Designing a nanobody against a bacterial PqqD family protein

The target is a bacterial PqqD family protein: MVEATDPEKVQLCSRLRHRTVGDEGVLVHLQNGRVLVVNEVANYCVQALDRQPMTVAELADLVAREFAVEAAQARVDVTAFLEQMRAEQAIESVADANDVRS

The starting nanobody, numbered sequentially along its chain, is: QVQLVESVGGLVQPGDSLRLSCAASGPWAFINAMAWFRQVPGKEREFVSHIDRFGDTYYADSVEGRFTISRDSAKRTVYLQMNTLAPEDTAAYYCAATLFEVEDPEDPEEYSSWGQGTLVTVSS

Predicted structure:
Amino acid sequence: MVEATDPEKVQLCSRLRHRTVGDEGVLVHLQNGRVLVVNEVANYCVQALDRQPMTVAELADLVAREFAVEAAQARVDVTAFLEQMRAEQAIESVADANDVRS
Amino acid sequence: QVQLVESVGGLVQPGDSLRLSCAASGPWAFINAMAWFRQVPGKEREFVSHIDRFGDTYYADSVEGRFTISRDSAKRTVYLQMNTLAPEDTAAYYCAATLFEVEDPEDPEEYSSWGQGTLVTVSS
């Protein structure tokens, strides 16, 4: 069966704060006080998501261009990164955010 | 998700060397640190070695001077060179990874991704 779905957009959780320190990203979750330090590739993604919600495909294209990662590999890498960020409650889907606060 | 695949281990004699590899099919560019742990059945998982994305390394006292951790970004792989193996090195060896900076490299809770493990047996 062929699945036809709209690509899910993700965004930073509203209570997440972030700063670039050197080439790293420092993320602070205001609700629980957790501090996470991520590398320059992850920080680039955080900055992109701070500007606008994005799909996995959109974010992967940016990573592939900025860090010279092959497009197929960038898709795998970004998918895994976003799964981990969701597990840390650092990102959310746009649909979920609309359900909770709007 | 990060997928970590360890090389096949082996059966060796005391004094032998063996090299393990751990290939990361997942987010290599995002990985902040990787580590090796080992486990003897019935015991807790024991820290072996750690390497961060800058190449800085840490070792458990029991293996320092005998084991070397290294990485090869072109192959998206971390290695553990094990020299002067002894029967007490017999264990299942696990590769681990995290996307975040590590405060305590010896704490397995710092690592979010784990390989399936590979058996190294050092016979007498």
């Amino acid at each position: 069966m062929v699945e036809a779905t709209d690509p899910e957009k993700v965004q930073l959780c509203s209570r997440l704060r972030h700063r670039t320190v050197g080439d790293e990203g420092v993320l602070v979750h205001l609700q629980n006080g957790r501090v996470l330090v991520v590398n320059e590739v992850a920080n680039y993604c955080v900055q992109a998501l701070d500007r606008q919600p994005m799909t996995v495909a959109e974010l992967a294209d940016l990573v592939a261009r900025e860090f010279a990662v092959e497009a197929a590999q960038a898709r795998v890498d970004v998918t895994a990164f976003l799964e981990q960020m969701r597990a840390e409650q650092a990102i959310e889907s746009v649909a979920d955010a609309n359900d909770v606060r709007s | 998700q990060v997928q970590l695949v360890e090389s096949v281990g082996g059966l060796v004699q005391p004094g032998d060397s063996l090299r393990l590899s751990c290939a990361a099919s997942g987010p290599w560019a995002f990985i902040n640190a990787m580590a090796w742990f080992r486990q003897v059945p019935g015991k807790e998982r024991e820290f072996v070695s750690h390497i961060d994305r800058f190449g800085d390394t840490y070792y458990a006292d029991s293996v320092e001077g005998r084991f070397t951790i290294s990485r090869d970004s072109a192959k998206r792989t971390v290695y553990l060179q094990m020299n002067t193996l002894a029967p007490e090195d017999t264990a299942a060896y696990y590769c681990a990874a995290t996307l975040f900076e590590v405060e305590d490299p010896e704490d397995p809770e710092e690592y979010s991704s784990w390989g399936q493990g590979t058996l190294v047996t050092v016979s007498s």

All structures here are modeled, and their effects on binding are estimates that no experiment has tested.

1. In the binder's CDR1, F30 rests against the target's V41, A42, C45, D77, V78 and F81 and hydrogen-bonds through its backbone to N39, while the binder's N32 grazes target V37, V38 and N39. Is the F30K, N32K design a poorer binder than the start? Yes, it is predicted to be far poorer. The nanobody docks differently, with K30 forming salt bridges to target D23 and E40, and K32 skimming target T20, G22 and D23. A charge probably suits the largely hydrophobic pocket around F30 badly, though either change could contribute.

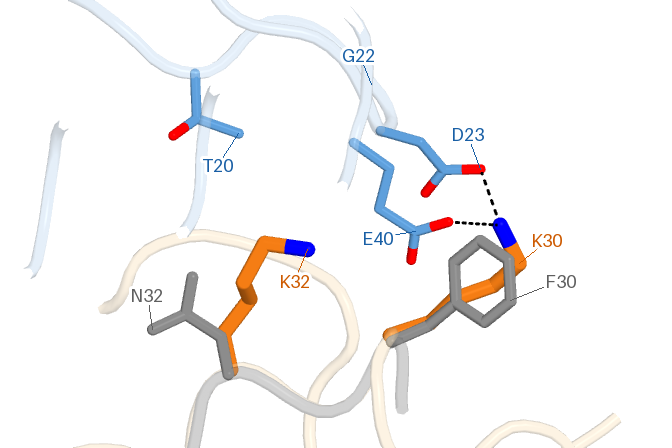
F30K and N32K near target T20, G22, D23 and E40, with the old binder laid onto the new pose (old side chains gray, new ones orange, target residues blue). Throughout, dashed lines are the polar contacts of just the one model drawn; the description keeps to bonds found in a majority of the models.

2. The binder's F54, in CDR2, brushes target E24, and its F100, in CDR3, lies against target L36, V38, Q84 and E88. Is F54Y with F100M an improvement? No, it's a large predicted step backward. No reliable binding pose emerges. Losing the well-packed ring of F100 is the likelier cause, but this design cannot separate the changes.

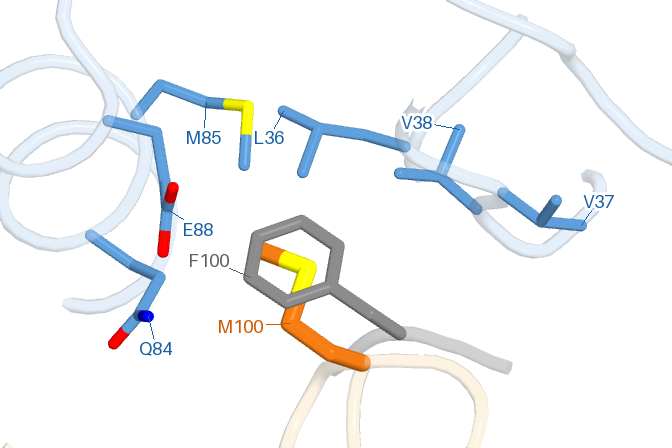
F100M beside target L36, V37, V38, Q84, M85 and E88.

3. The binder's I31, in CDR1, only just reaches target N39. What's the binding verdict on I31Y? Unfavorable: much weaker predicted binding. The nanobody's placement becomes uncertain, which the slight original contact does not explain.

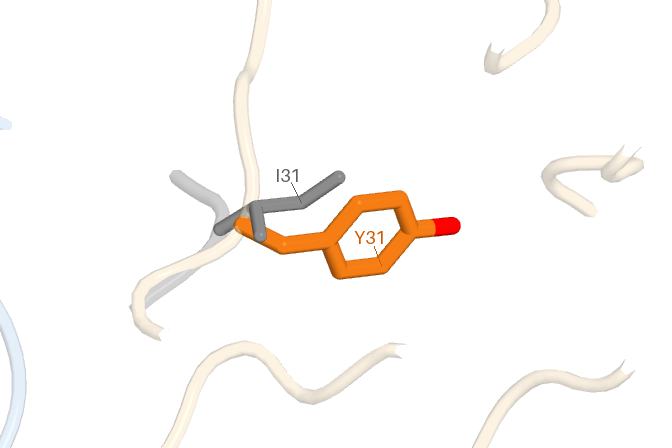
I31Y laid onto the earlier design's pose, with no target residue close enough to draw.

4. The binder's F30 ring sits among helical target residues, including V41, C45, V78 and F81. Does F30M make a stronger binder? No, a far weaker one is predicted. Methionine still meets target V41, A42 and F81, but loses C45, D77, V78 and the backbone bond to N39. The binder's S25 also loses its backbone bond to target Q73. Hydrophobicity alone seems insufficient here.

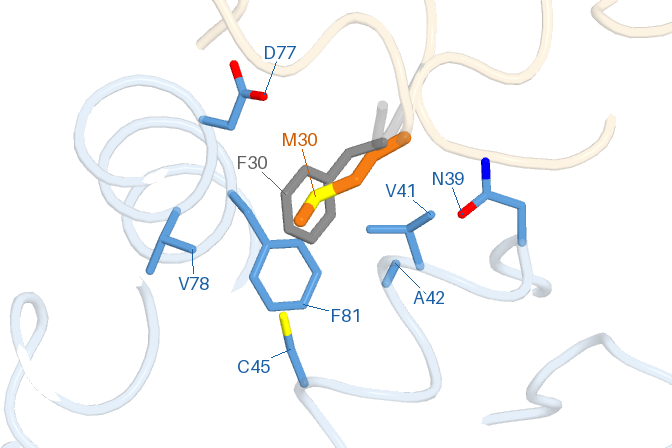
F30M among target N39, V41, A42, C45, D77, V78 and F81.

5. In CDR3, the binder's S112 makes only glancing contact with target Q84. Is the S112H design a poorer binder? No, it is predicted to be a better one. Histidine both hydrogen-bonds to Q84 and rests against it, probably because its polar ring spans a gap that serine cannot. S112H is carried forward in the best design so far.

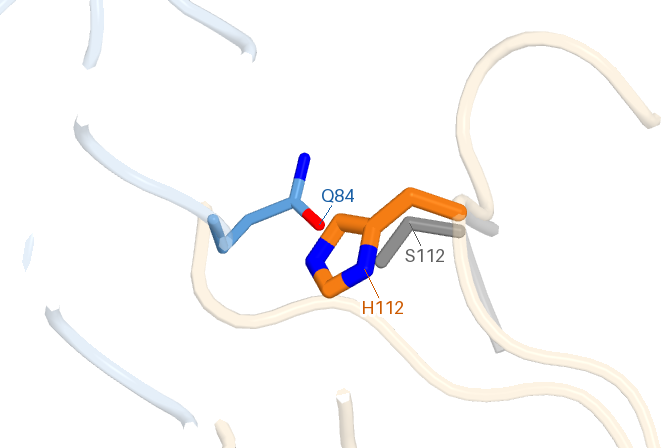
S112H beside target Q84.

6. The binder's F30 occupies the pocket lined by target V41, A42, V78 and F81. Is F30H an improvement over the best design so far? No, predicted binding falls sharply, and no pose can be trusted. Histidine keeps a flat ring, but is probably too small and polar for this lining.

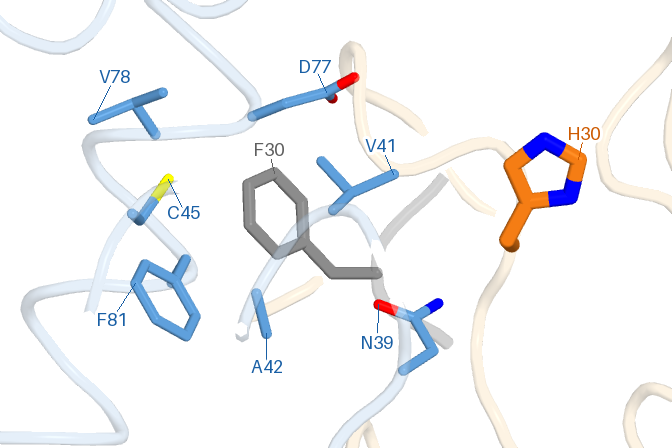
F30H laid onto the earlier pose, among target N39, V41, A42, C45, D77, V78 and F81.

7. The binder's N32 lightly touches target V37, V38 and N39, and its F54 hardly reaches target E24. What's the verdict on N32K with F54Y? Favorable: stronger predicted binding. K32 forms a salt bridge with E24 and leans on V38 and N39, while Y54 hydrogen-bonds to E24. The binder's R53 also picks up a salt bridge to target E40. A positive charge and a hydroxyl plausibly complement this acidic patch, though their shares of the gain are unknown. Both changes are kept.

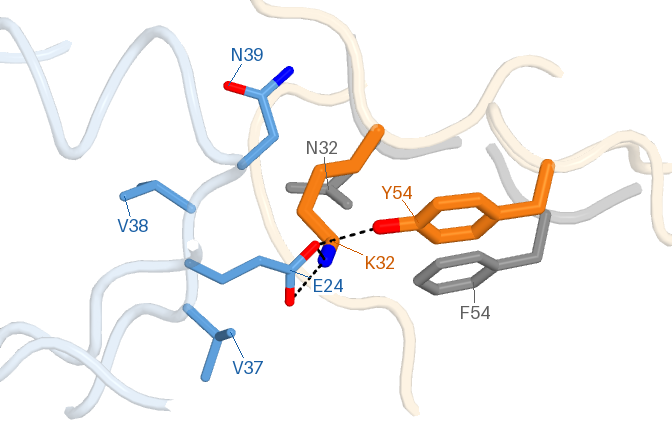
N32K and F54Y near target E24, V37, V38 and N39.

8. In CDR1, the binder's A29 touches target V41 and makes backbone hydrogen bonds to N39 and D77, while its I31 grazes N39. Does A29H with I31L give a stronger binder? No, an equivalent one is predicted, and neither change is kept. H29 keeps the N39 bond but trades V41 and D77 for target V69. L31 gains a backbone bond to N39, while the binder's Y54 loses its bond to target E24. Gains and losses may cancel.

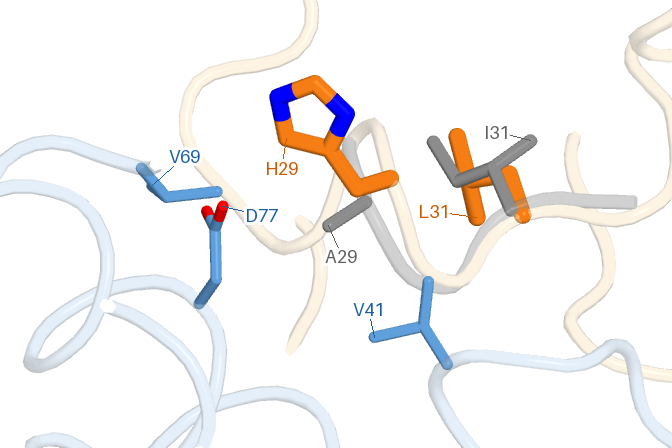
A29H and I31L with target V41, V69 and D77.

9. With K32, Y54 and H112 in place, the binder's F30 holds the same pocket contacts as at the start. Does F30M make a poorer binder in this setting? Yes, far poorer by prediction. Methionine again reaches only target V41, A42 and F81, and the bonds from binder A29 to target D77 and binder Y54 to target E24 disappear. The gains elsewhere apparently cannot offset a poorly filled pocket.

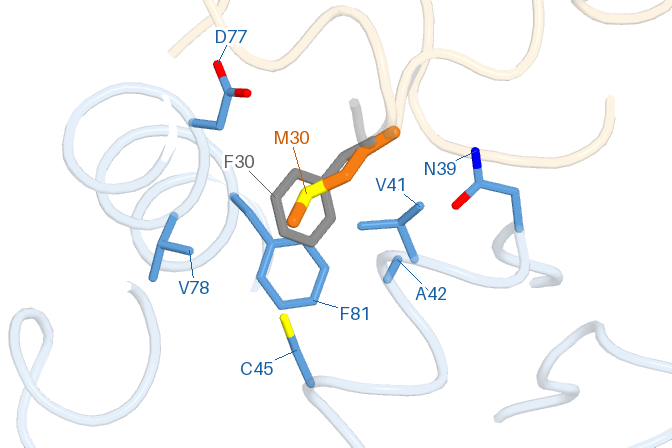
F30M with target N39, V41, A42, C45, D77, V78 and F81.

10. In CDR3, the binder's L99 lies against target F81 and Q84, and its H112 touches and hydrogen-bonds to Q84. Is L99T with H112E an improvement? No, the prediction is a long step backward, without a dependable pose. Threonine offers less hydrophobic surface, and glutamate may be repelled by target E88, so either could be responsible.

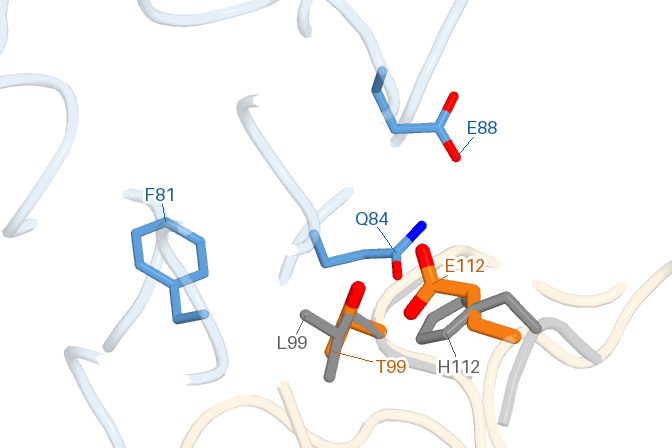
L99T and H112E laid onto the earlier pose, near target F81, Q84 and E88.

11. The binder's F30 reaches from target V41 and C45 across to V78 and F81. What's the verdict on F30S? Unfavorable: binding is expected to be much weaker. The model finds no convincing placement, probably because a small, polar serine leaves the pocket mostly empty.

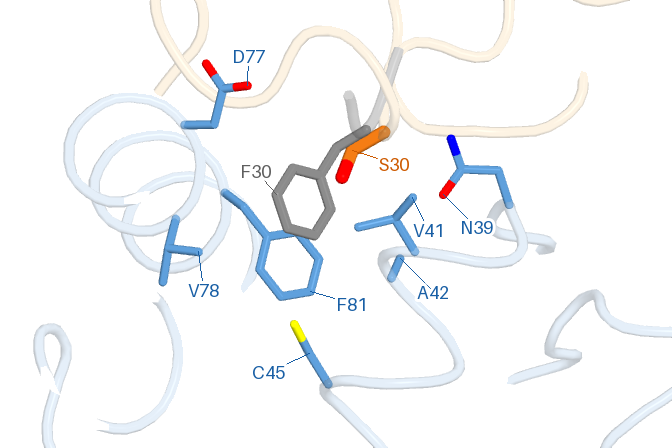
F30S laid onto the earlier pose, among target N39, V41, A42, C45, D77, V78 and F81.

12. The binder's F100 contacts both a target strand, at L36 and V38, and a target helix, at Q84 and E88. Is the F100L design a stronger binder? No, it is predicted to be far weaker, and its pose is uncertain. This single change shows that the position matters in its own right. The surface seems to need a broad, flat ring, which leucine lacks.

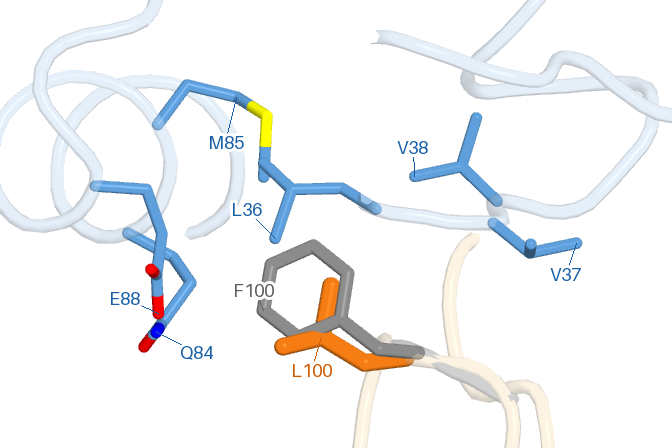
F100L beside target L36, V37, V38, Q84, M85 and E88.

13. The binder's F30 is surrounded by target residues such as A42, C45 and V78. Does the larger ring of F30W make a poorer binder? Yes, a much poorer one in the model, with no settled pose. Tryptophan is aromatic and largely hydrophobic, so excess bulk is the likely problem.

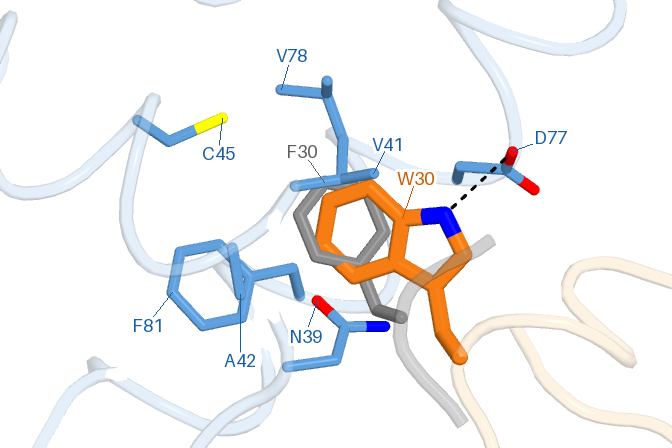
F30W among target N39, V41, A42, C45, D77, V78 and F81.

14. The binder's L99 rests on target F81 and Q84. Is L99I an improvement? No, it's predicted to be on par, so leucine stays. Isoleucine touches the same residues, suggesting that this spot accepts a similarly sized hydrophobic side chain with different branching.

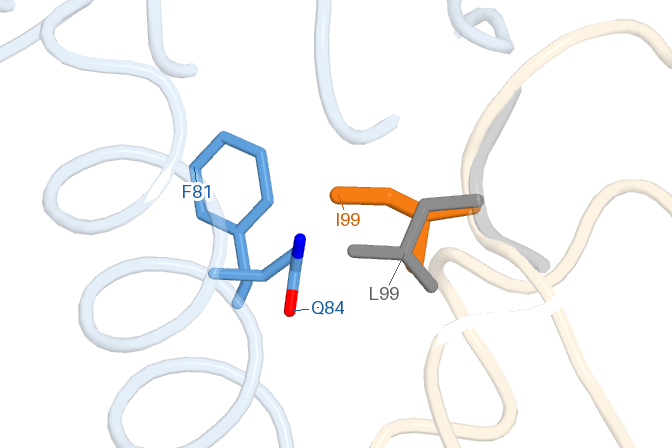
L99I beside target F81 and Q84.

15. The binder's A29 touches target V41 and bonds through its backbone to N39 and D77, while its Y54 hydrogen-bonds to target E24. What's the verdict on A29S with Y54G? Indifferent: no real change in predicted binding, and neither is adopted. S29 keeps alanine's contacts and adds packing and a hydrogen bond with D77, whereas G54 has no consistent contact. Either the effects offset each other or both are small.

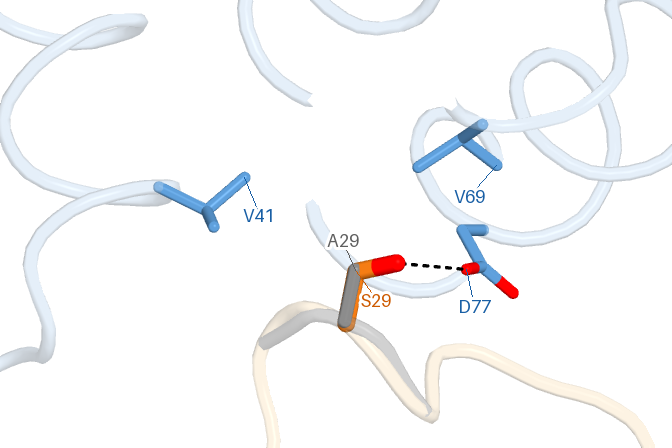
A29S near target V41, V69 and D77.

16. The binder's I31 skims target N39, and its R53, in CDR2, lies against N39 and forms a salt bridge with target E40. Does I31Y with R53H give a stronger binder? Yes, stronger by prediction, and both are carried forward. Y31 makes a backbone hydrogen bond to N39, while H53 stays against N39 and hydrogen-bonds to E40. The binder's K32 now also presses on target V37 and its Y54 on target E24, although its A29 loses the bond to target D77. The loops may be seated more snugly. Because I31Y alone fares badly in design 3, its effect seems to depend on R53H or on the changes kept since then.

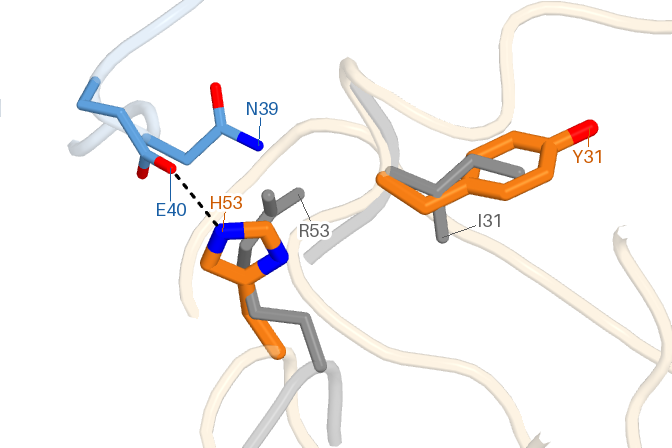
R53H and I31Y near target N39 and E40.

17. The binder's H53 touches target N39 and bonds to E40, and its Y54 both touches and bonds to target E24. Is the H53N, Y54E design a poorer binder? No, it is predicted to be equivalent, and the best design so far stands. N53 only grazes E24 and N39, E54 puts a negative charge near E24, and the binder's K32 loses contact with target V37. These contacts look worse, so they do not explain the tie.

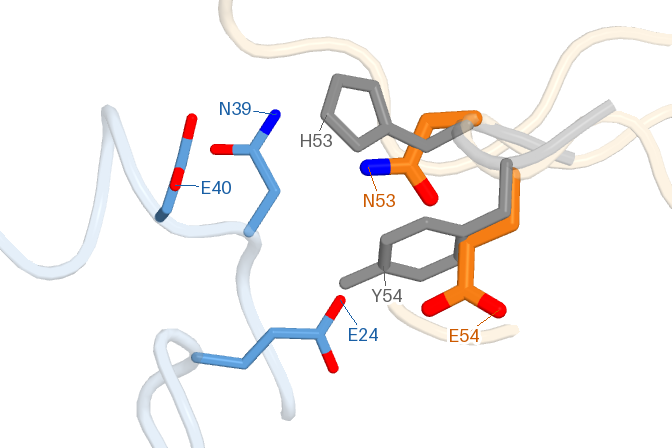
Y54E and H53N near target E24, N39 and E40.

18. The binder's F30 still lies against target V41, A42, C45, D77, V78 and F81. Is F30Y, which adds only a hydroxyl, an improvement? No, it's a major predicted setback, with no reliable pose. The pocket probably has neither room nor a hydrogen-bond partner for that hydroxyl.

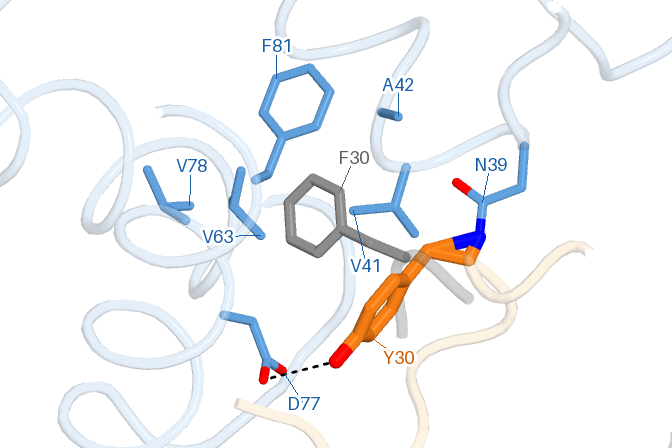
F30Y among target N39, V41, A42, V63, D77, V78 and F81.

19. The binder's F30 and L99 both touch target F81, with F30 in the pocket and L99 also against target Q84. What's the verdict on F30Y with L99G? Unfavorable: far weaker predicted binding, and the nanobody cannot be placed with confidence. F30Y alone is enough for such a loss, and removing the leucine side chain does not rescue it.

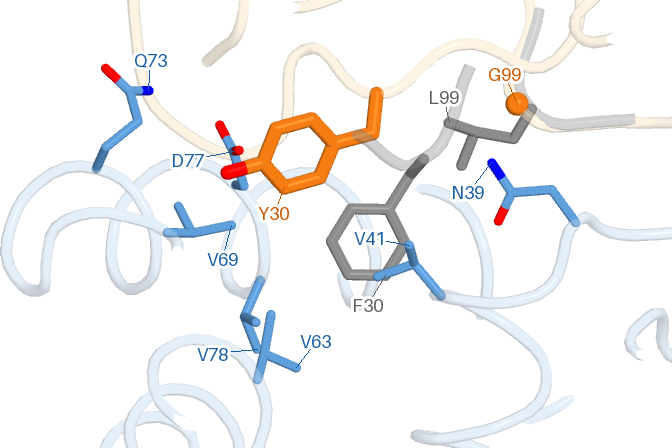
F30Y and L99G laid onto the earlier pose, with target N39, V41, V63, V69, Q73, D77 and V78.

The best design overall carries I31Y, N32K, R53H, F54Y and S112H. Its interface is modeled with confidence, and it is predicted to bind far better than the start: QVQLVESVGGLVQPGDSLRLSCAASGPWAFYKAMAWFRQVPGKEREFVSHIDHYGDTYYADSVEGRFTISRDSAKRTVYLQMNTLAPEDTAAYYCAATLFEVEDPEDPEEYHSWGQGTLVTVSS

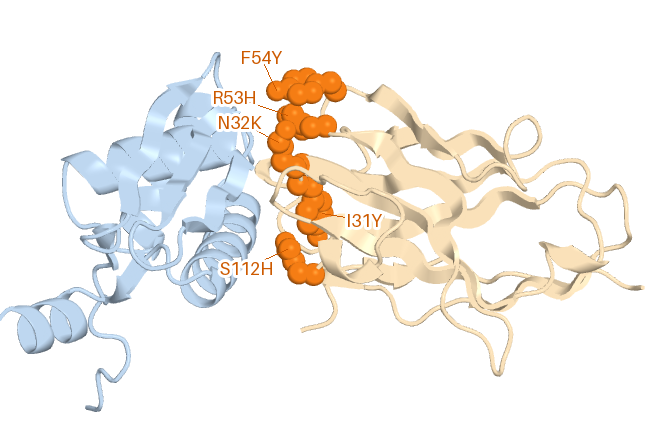
The whole final complex, with the target pale blue, the binder pale orange and the side chains that differ from the start as orange spheres.

Above all, the predictions favor phenylalanine at binder position 30, in the pocket formed by target V41, A42, C45, D77, V78 and F81. Every replacement tried, whether smaller, larger, more flexible or more polar, fares far worse. They also favor phenylalanine at binder position 100, against target L36, V38, Q84 and E88, and leucine or isoleucine at 99, against target F81 and Q84.

Around these anchors, the predicted gains come in designs that turn glancing contacts into firm polar ones. Histidine at binder position 112 suits target Q84, although only its packing persists in the final model. The binder's K32 and Y54, introduced together, engage target E24, while its Y31 and H53, also a pair, meet target N39 and E40. Binder positions 29, 53 and 54 appear more forgiving, though they are only changed in pairs.

The predictions argue against replacing either anchoring phenylalanine, combining threonine at 99 with glutamate at 112, or putting I31Y into the starting nanobody on its own.